# Designing a minibinder against JNK pathway associated phosphatase

Target, JNK pathway associated phosphatase: TVDLELNRIPGIYARDAEQLSKNKVTHILSVHDSARPMLEGVKYLCIPAADSPSQNLTRHFKESIKFIHECRLQGEGCLVHCLAGVSRSVTLVIAYIMTVTDFGWEDALHTVRAGRSCANPNLGFQRQLQEFEKHEVHQYRQWLKEEYGENPLRDAEEAKNILATPGILKYWAFLRRL

Starting binder: QKKLEIILIKTVYEDKKNPKLLIVQMILDDNGNGSMEILGGDASSPAVKKELKEVERDFEKLKAAQ

Structure prediction before any mutation:
């Protein structure tokens, strides 16, 4: 029987692969309680995780970061999603940004927040990001460099250039005030 | 109350050689209301602007299909 959660995004799953291919989305990272592969021809990383402060997401950071980074190195798009709350997917994306830039967790959070209120990791996840910054992120940055070499995507440089750009500064300045 | 969040992470190439980061958040609720925000990306880049228009068009189709 089909998971009822699939009906919440029928445009992505019910539409043909051409729309995903047109945006070069070939990787889907699903992080929610019922995560499982749904589309053929798409590479999945499925992380069963609750939107709960007690859920340990840190143990999934390395596999998530590897999945996202490999997709980007291939010139392709990665879709990270969760259901019934945005805390889990944003947390994984923040950890990824922290690993590919020199940003700490607050700067990475400010760059990822979509505006008003619904993009915040819960307090447990924020604590996990703080601990990641203090104790692990430098090892992850080194691991990424050893595994894939110098980052050809120039993420750290691009992040600085994005902040200096007037149009993008409008979005980043808004996020910083939150 | 329930929302679907989709974060698209991709690299957009300017002139085949200049990689630009693009991170777009799309949120869709139970009523078919949705929003799209750039979380990361150089909006002044022509290649990024072009990709954003394509993503926005796809997101509007997704909302209409709800």
């Amino acid at each position: 029987t089909v998971d009822l959660e699939l009906n919440r995004i029928p445009g992505i799953y019910a539409r043909d692969a051409e729309q995903l291919s047109k945006n070069k989305v070939t990787h889907i990272l699903s992080v929610h309680d019922s995560a499982r592969p749904m589309l053929e021809g798409v590479k999945y990383l499925c992380i069963p995780a609750a939107d709960s402060p007690s859920q340990n997401l840190t143990r999934h950071f390395k596999e998530s970061i590897k999945f996202i980074h490999e997709c980007r190195l291939q010139g392709e798009g990665c879709l990270v999603h969760c259901l019934a709350g945005v805390s889990r997917s944003v947390t994984l994306v923040i950890a990824y940004i922290m690993t590919v830039t020199d940003f700490g967790w607050e700067d990475a959070l400010h760059t990822v927040r979509a505006g008003r209120s619904c993009a915040n990791p819960n307090l447990g996840f924020q604590r996990q990001l703080q601990e990641f910054e203090k104790h692990e992120v430098h090892q992850y940055r080194q691991w990424l460099k050893e595994e894939y070499g110098e980052n050809p995507l120039r993420d750290a440089e691009e992040a600085k250039n994005i902040l200096a750009t007037p149009g993008i500064l409008k979005y980043w300045a808004f996020l910083r005030r939150l | 109350q329930k929302k679907l969040e989709i974060i698209l992470i991709k690299t957009v190439y300017e002139d085949k050689k200049n990689p630009k980061l693009l991170i777009v958040q799309m949120i869709l609720d139970d009523n078919g209301n949705g929003s799209m925000e750039i979380l990361g990306g150089d909006a002044s880049s022509p290649a990024v602007k072009k990709e954003l228009k394509e993503v926005e068009r796809d997101f509007e189709k997704l909302k209409a299909a709800q």

All structures here are computed models of binder and target together, so every binding outcome is a prediction, not a measurement.

## Candidate 1

What does L21Y + L39R do to the starting binder?

Predicted binding is far weaker, and neither substitution is kept. In the starting design, binder loop residue L21 only grazes target R72, D155 and E158, while L39, on the third strand, rests against target V112. The candidate has no reliable placement on the target. A charged arginine may suit the nonpolar valine poorly, but the tyrosine could also be responsible.

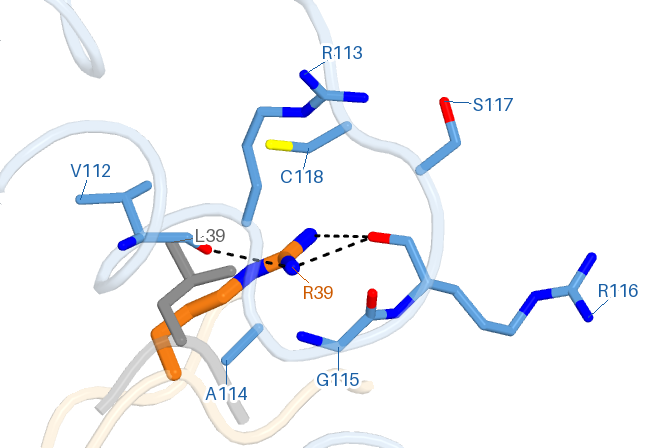
L39R near target V112, R113 and R116, with the old side chain gray, the new one orange and target residues blue. Dashes in these pictures mark polar contacts in a single prediction; the text counts only contacts that most of the models share.

## Candidate 2

How does K10L + P19S + L39V compare with the starting design?

It is strongly disfavored by the calculation and is dropped. Binder K10, on the first strand, originally hydrogen-bonds to the backbone of target N23, loop residue P19 lies against target L153, and L39 meets target V112. The substitutions remove a polar side chain and trim two nonpolar surfaces. With no dependable model of the complex, their effects cannot be separated.

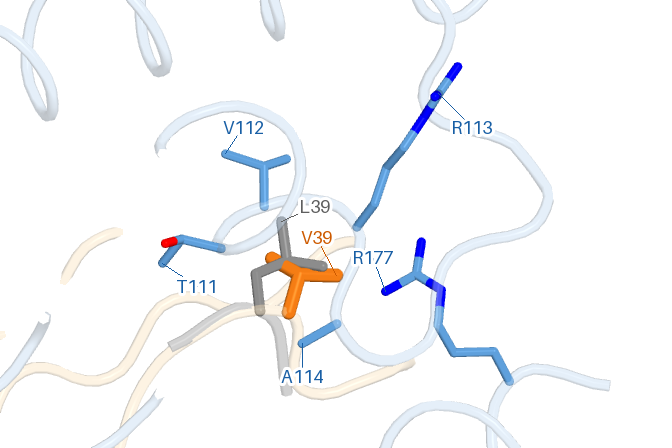
L39V beside target T111, V112 and R113.

## Candidate 3

What happens with E5Y alone?

Predicted affinity is much lower, so the glutamate stays. Binder E5, on the first strand, pairs its backbone with target C82, touches V86 and hydrogen-bonds to S89. No convincing bound arrangement emerges for tyrosine. This spot probably suits a carboxylate that accepts hydrogen bonds better than a bulky ring.

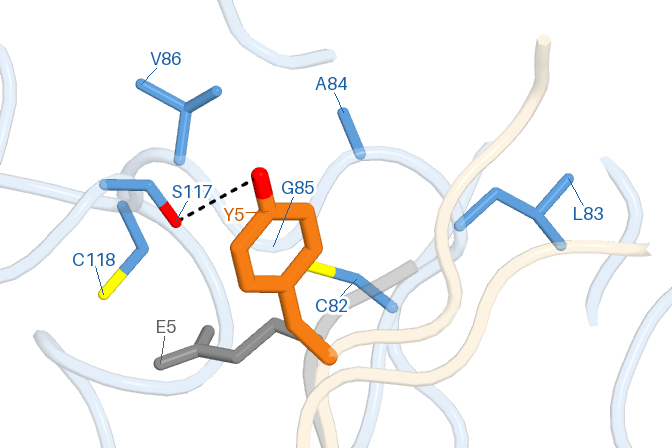
E5Y among target C82, G85 and V86.

## Candidate 4

What is the effect of L8F + I38F + S44E?

The combination is predicted to diminish binding and is set aside. On the binder's first strand, F8 presses against target V25 and G77, where leucine only brushed V25 and C78. On the third, F38 meets target R177, whereas isoleucine met Y171. Loop position 44 makes no lasting contact either way. The whole binder shifts, suggesting that the larger rings may gain contacts at the expense of the overall fit.

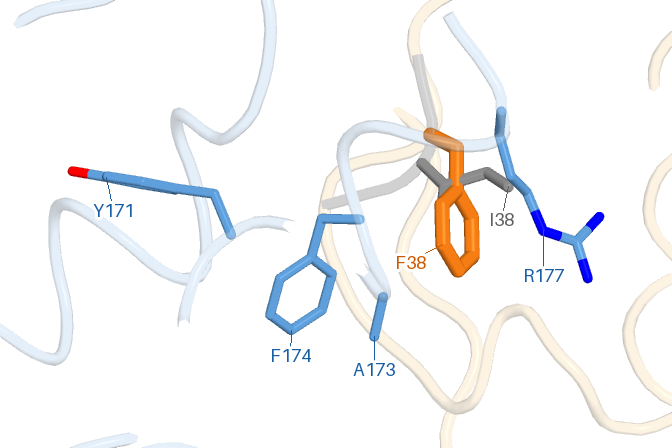
I38F near target Y171, F174 and R177.

## Candidate 5

How does the binder respond to P19R?

Predicted binding becomes far weaker, and proline is retained. Binder P19 sits against target L153, while the arginine version has no trustworthy placement. Proline offers a compact nonpolar surface and restrains its loop. Arginine and the earlier serine both give up those properties, which may explain why both candidates fare poorly.

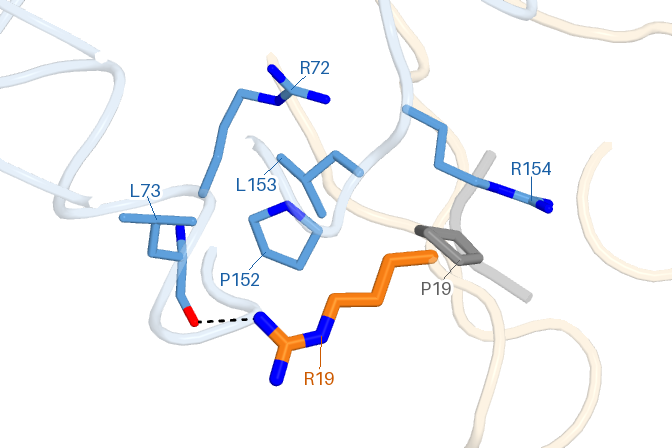
P19R near target R72, L153 and R154.

## Candidate 6

What follows from D58M, in the binder's helix?

Predicted affinity is higher, making this the best design so far. Aspartate hardly reaches target R15, whereas methionine lies against target Q19 and N23. Elsewhere, binder L8 gains contact with target G77, binder K61 with target D16, and binder L62 with target Y13. A longer, uncharged side chain probably seats the helix better, without the cost of shielding a charge from water.

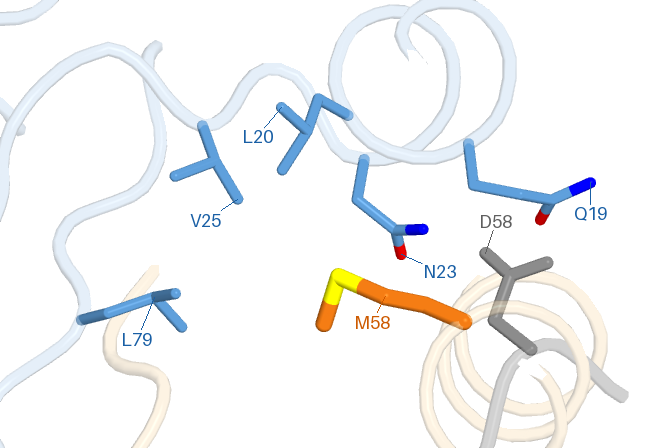
D58M beside target Q19, L20 and N23.

## Candidate 7

With D58M in place, how does Y13F + K49P + M58S fare?

The calculation heavily disfavors it, so M58 remains. Binder S58 hydrogen-bonds to target Q19 and N23 but keeps close packing only with Q19. Binder loop position 13 trades a faint touch on target L153 for one on G75, and position 49 stays clear of the target. Binder L8, I38 and K61 each lose a contact. Serine may be too small to replace methionine, though proline at 49 could also disrupt the helix.

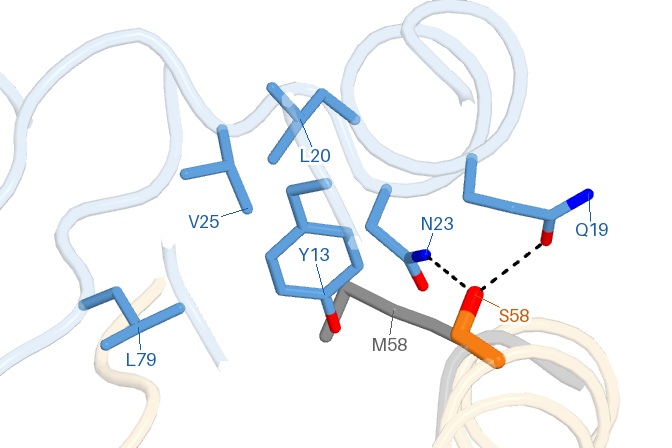
M58S beside target Q19, L20 and N23.

## Candidate 8

What does E5K + I7K + T11N do to the best design so far?

Predicted affinity falls sharply, and none of the three is adopted. Binder E5 bonds to target C82 and S89. Binder I7 pairs its backbone with target V80 and nestles against S89, V90 and V93, while loop residue T11 hydrogen-bonds to target R72. The candidate cannot be placed with confidence. Reversing the charge at 5 and putting a charge against valines at 7 are both plausible causes.

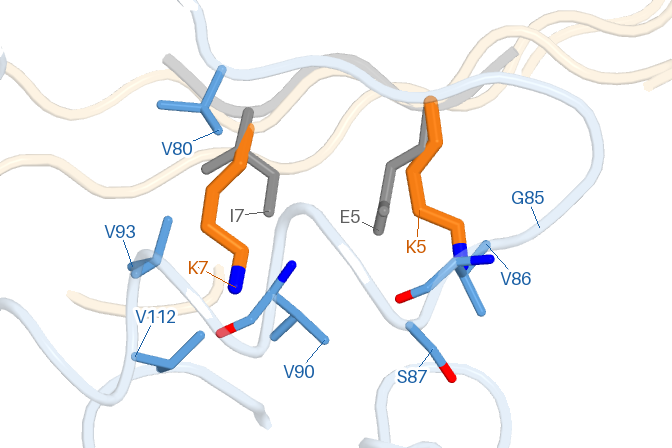
E5K and I7K laid onto the earlier design's pose, near target V80, V86, V90 and V93.

## Candidate 9

Where does N18E + G40K + A65L leave the design?

Predicted binding is much weaker, and the candidate is discarded. Binder loop residue E18 rests on target R154, which asparagine only skimmed. On the third strand, glycine at 40 grazes target T111, and lysine merely adds faint touches on E158 and I162. Helix position 65 meets target I12 before and after. Lysine may be poorly accommodated, but the contacts do not explain so large a loss.

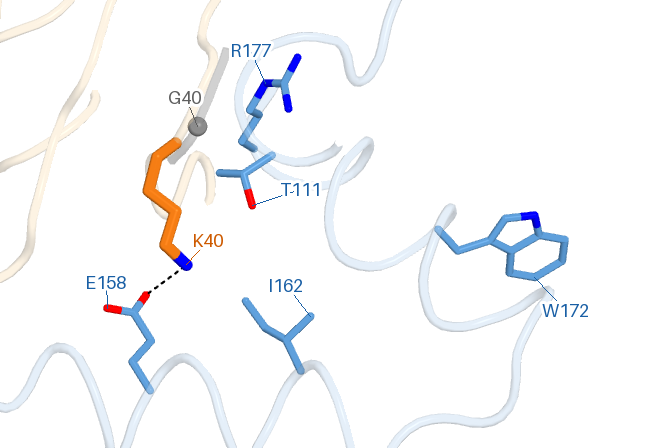
G40K near target T111, E158 and I162.

## Candidate 10

What comes of D29S + K49R?

Predicted affinity is essentially unchanged, and the best design so far stands. On the binder's second strand, position 29 loses a backbone hydrogen bond to target R8. In the helix, R49 reaches target F174, where lysine had no regular partner. Gains and losses elsewhere are also mixed and may simply cancel.

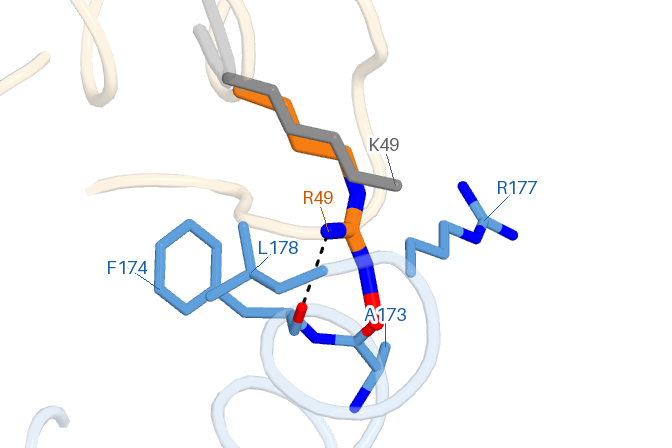
K49R near target F174 and R177.

## Candidate 11

How does the calculation treat I9L + G40L?

It favors the pair, which joins D58M in the best design so far. Binder L9 keeps the first strand's backbone pairing with target C78 and the contact with V93, while exchanging I68 for V80 and Y96. Binder L40 reaches target I162, unlike glycine. The gain comes despite lost contacts at binder I38, M58 and K61, and binder D42 approaching the like-charged target E158. Leucine plausibly suits both nonpolar sites, and may fit beside I162 better than lysine does, but neither substitution is tested alone.

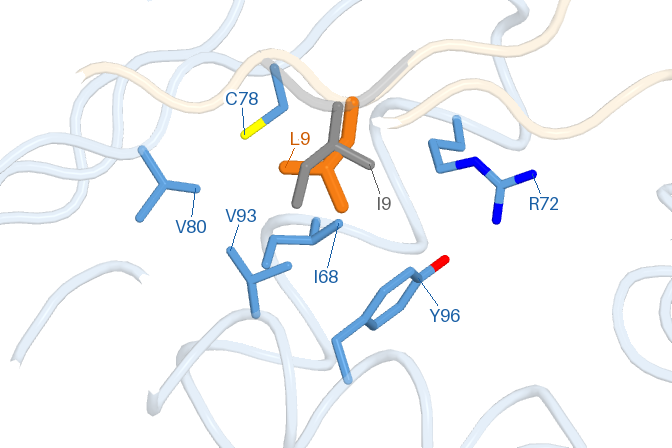
I9L among target I68, V80, V93 and Y96.

## Candidate 12

What results from adding K2E + S35T?

Predicted binding stays about level, so the pair is not taken up. Binder loop position 2 moves from target E5 to A84, perhaps because two glutamates repel. Position 35, on the third strand, has no persistent contact in either form. Binder K20 gains packing with target E158, while binder E37 loses it with target R116.

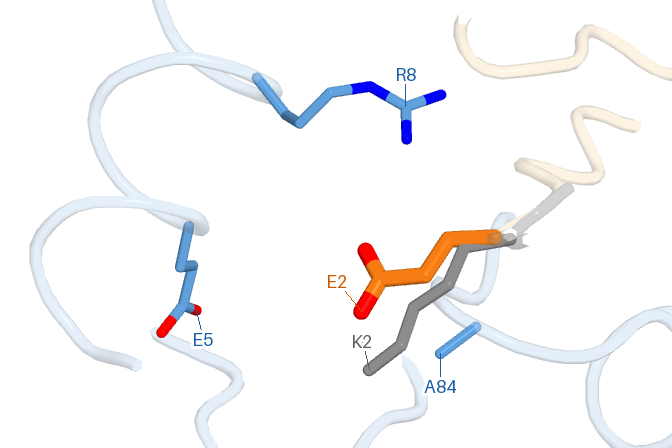
K2E near target E5, R8 and A84.

## Candidate 13

What does S35P + M36R + V55P do?

It is predicted to diminish binding greatly and is not kept. On the binder's third strand, P35 stays away from the target and R36 just reaches target R176. In the helix, P55 meets target N23 more closely than valine did, while binder E37 loses target R116. These modest changes explain little. Proline lacks a backbone hydrogen-bond donor, so damage to the binder's own strand and helix is a reasonable suspicion.

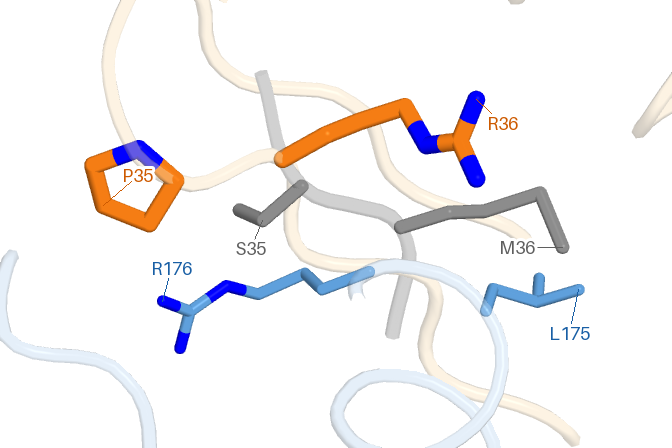
M36R and S35P, with the old binder laid onto the new pose, near target L175 and R176.

## Candidate 14

How does K2E + T11P + R57K compare with the best design so far?

Predicted binding is stronger, and all three substitutions are carried forward. Binder E2 again meets target A84. Binder P11 gives up threonine's hydrogen bond to target R72 and settles against K24, G75 and E76. Nearby, binder L9 gains target I68 and R72 but loses V93. Helix position 57 only brushes target Q19 in either form. Since the earlier candidate with K2E showed no gain, proline shaping the loop is a tempting explanation, though it is not isolated.

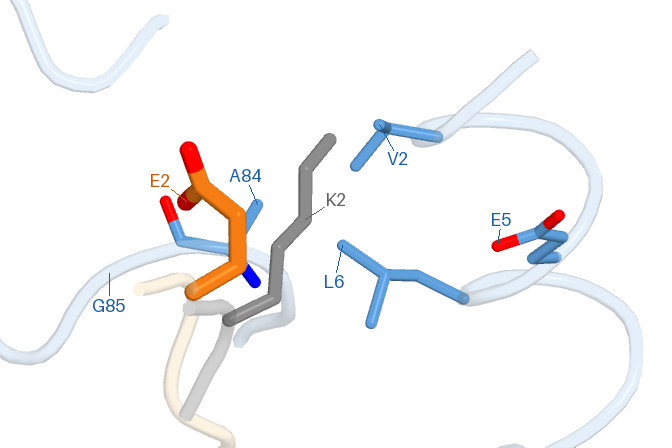
K2E near target E5, A84 and G85.

## Candidate 15

What is the consequence of L62D?

Predicted affinity is far lower, so leucine stays. Binder L62, in the helix, lies against target I12, whereas aspartate holds no steady contact. Distant interactions suffer too: binder K3 loses target G85 and V86, and binder E5 loses its bond to the backbone of target V90. The leucine probably provides a hydrophobic anchor that helps position the whole binder.

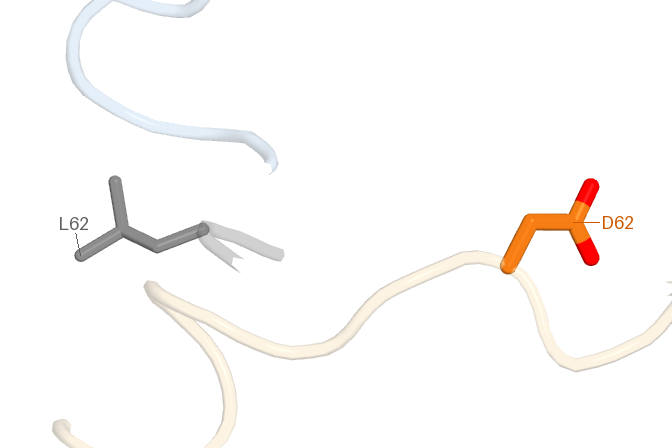
L62D with the old binder laid onto the new pose, where no target residue is close enough to be drawn.

## The best design overall

Candidate 14 is the best design, carrying K2E + I9L + T11P + G40L + R57K + D58M. Its predicted binding is far stronger than the starting binder's, and its interface is modeled with confidence.

Final binder: QEKLEIILLKPVYEDKKNPKLLIVQMILDDNGNGSMEILLGDASSPAVKKELKEVEKMFEKLKAAQ

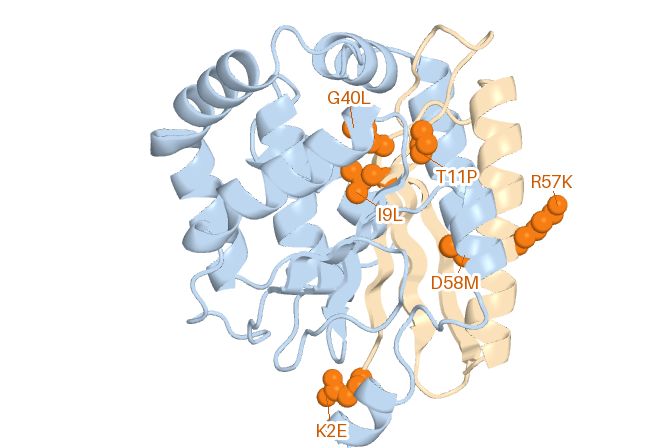
The whole final complex, with the target pale blue, the binder pale orange and side chains that differ from the start as orange spheres.

## What this target wants from a binder

The predictions favor a first strand whose backbone pairs with target C82, V80 and C78 through binder positions 5, 7 and 9. They favor glutamate at 5, hydrogen-bonding to target S89 and V90, and nonpolar side chains at 7 and 9, against target V90 and V93 and against I68 and Y96 respectively.

Around that strand, single substitutions support methionine at binder 58 against target Q19, L20 and N23, leucine at 62 against I12, and proline at 19 against L153. Leucines at binder 39 and 40, facing target V112 and I162, and proline at 11 also belong to the favored design, though their evidence comes from combinations.

The calculations argue against tyrosine at binder 5, arginine at 19 and aspartate at 58 or 62. Less directly, they discourage charges at 7, 39 and 40, larger rings at 8 and 38, and prolines within strands or the helix. An added contact does not by itself mean stronger predicted binding.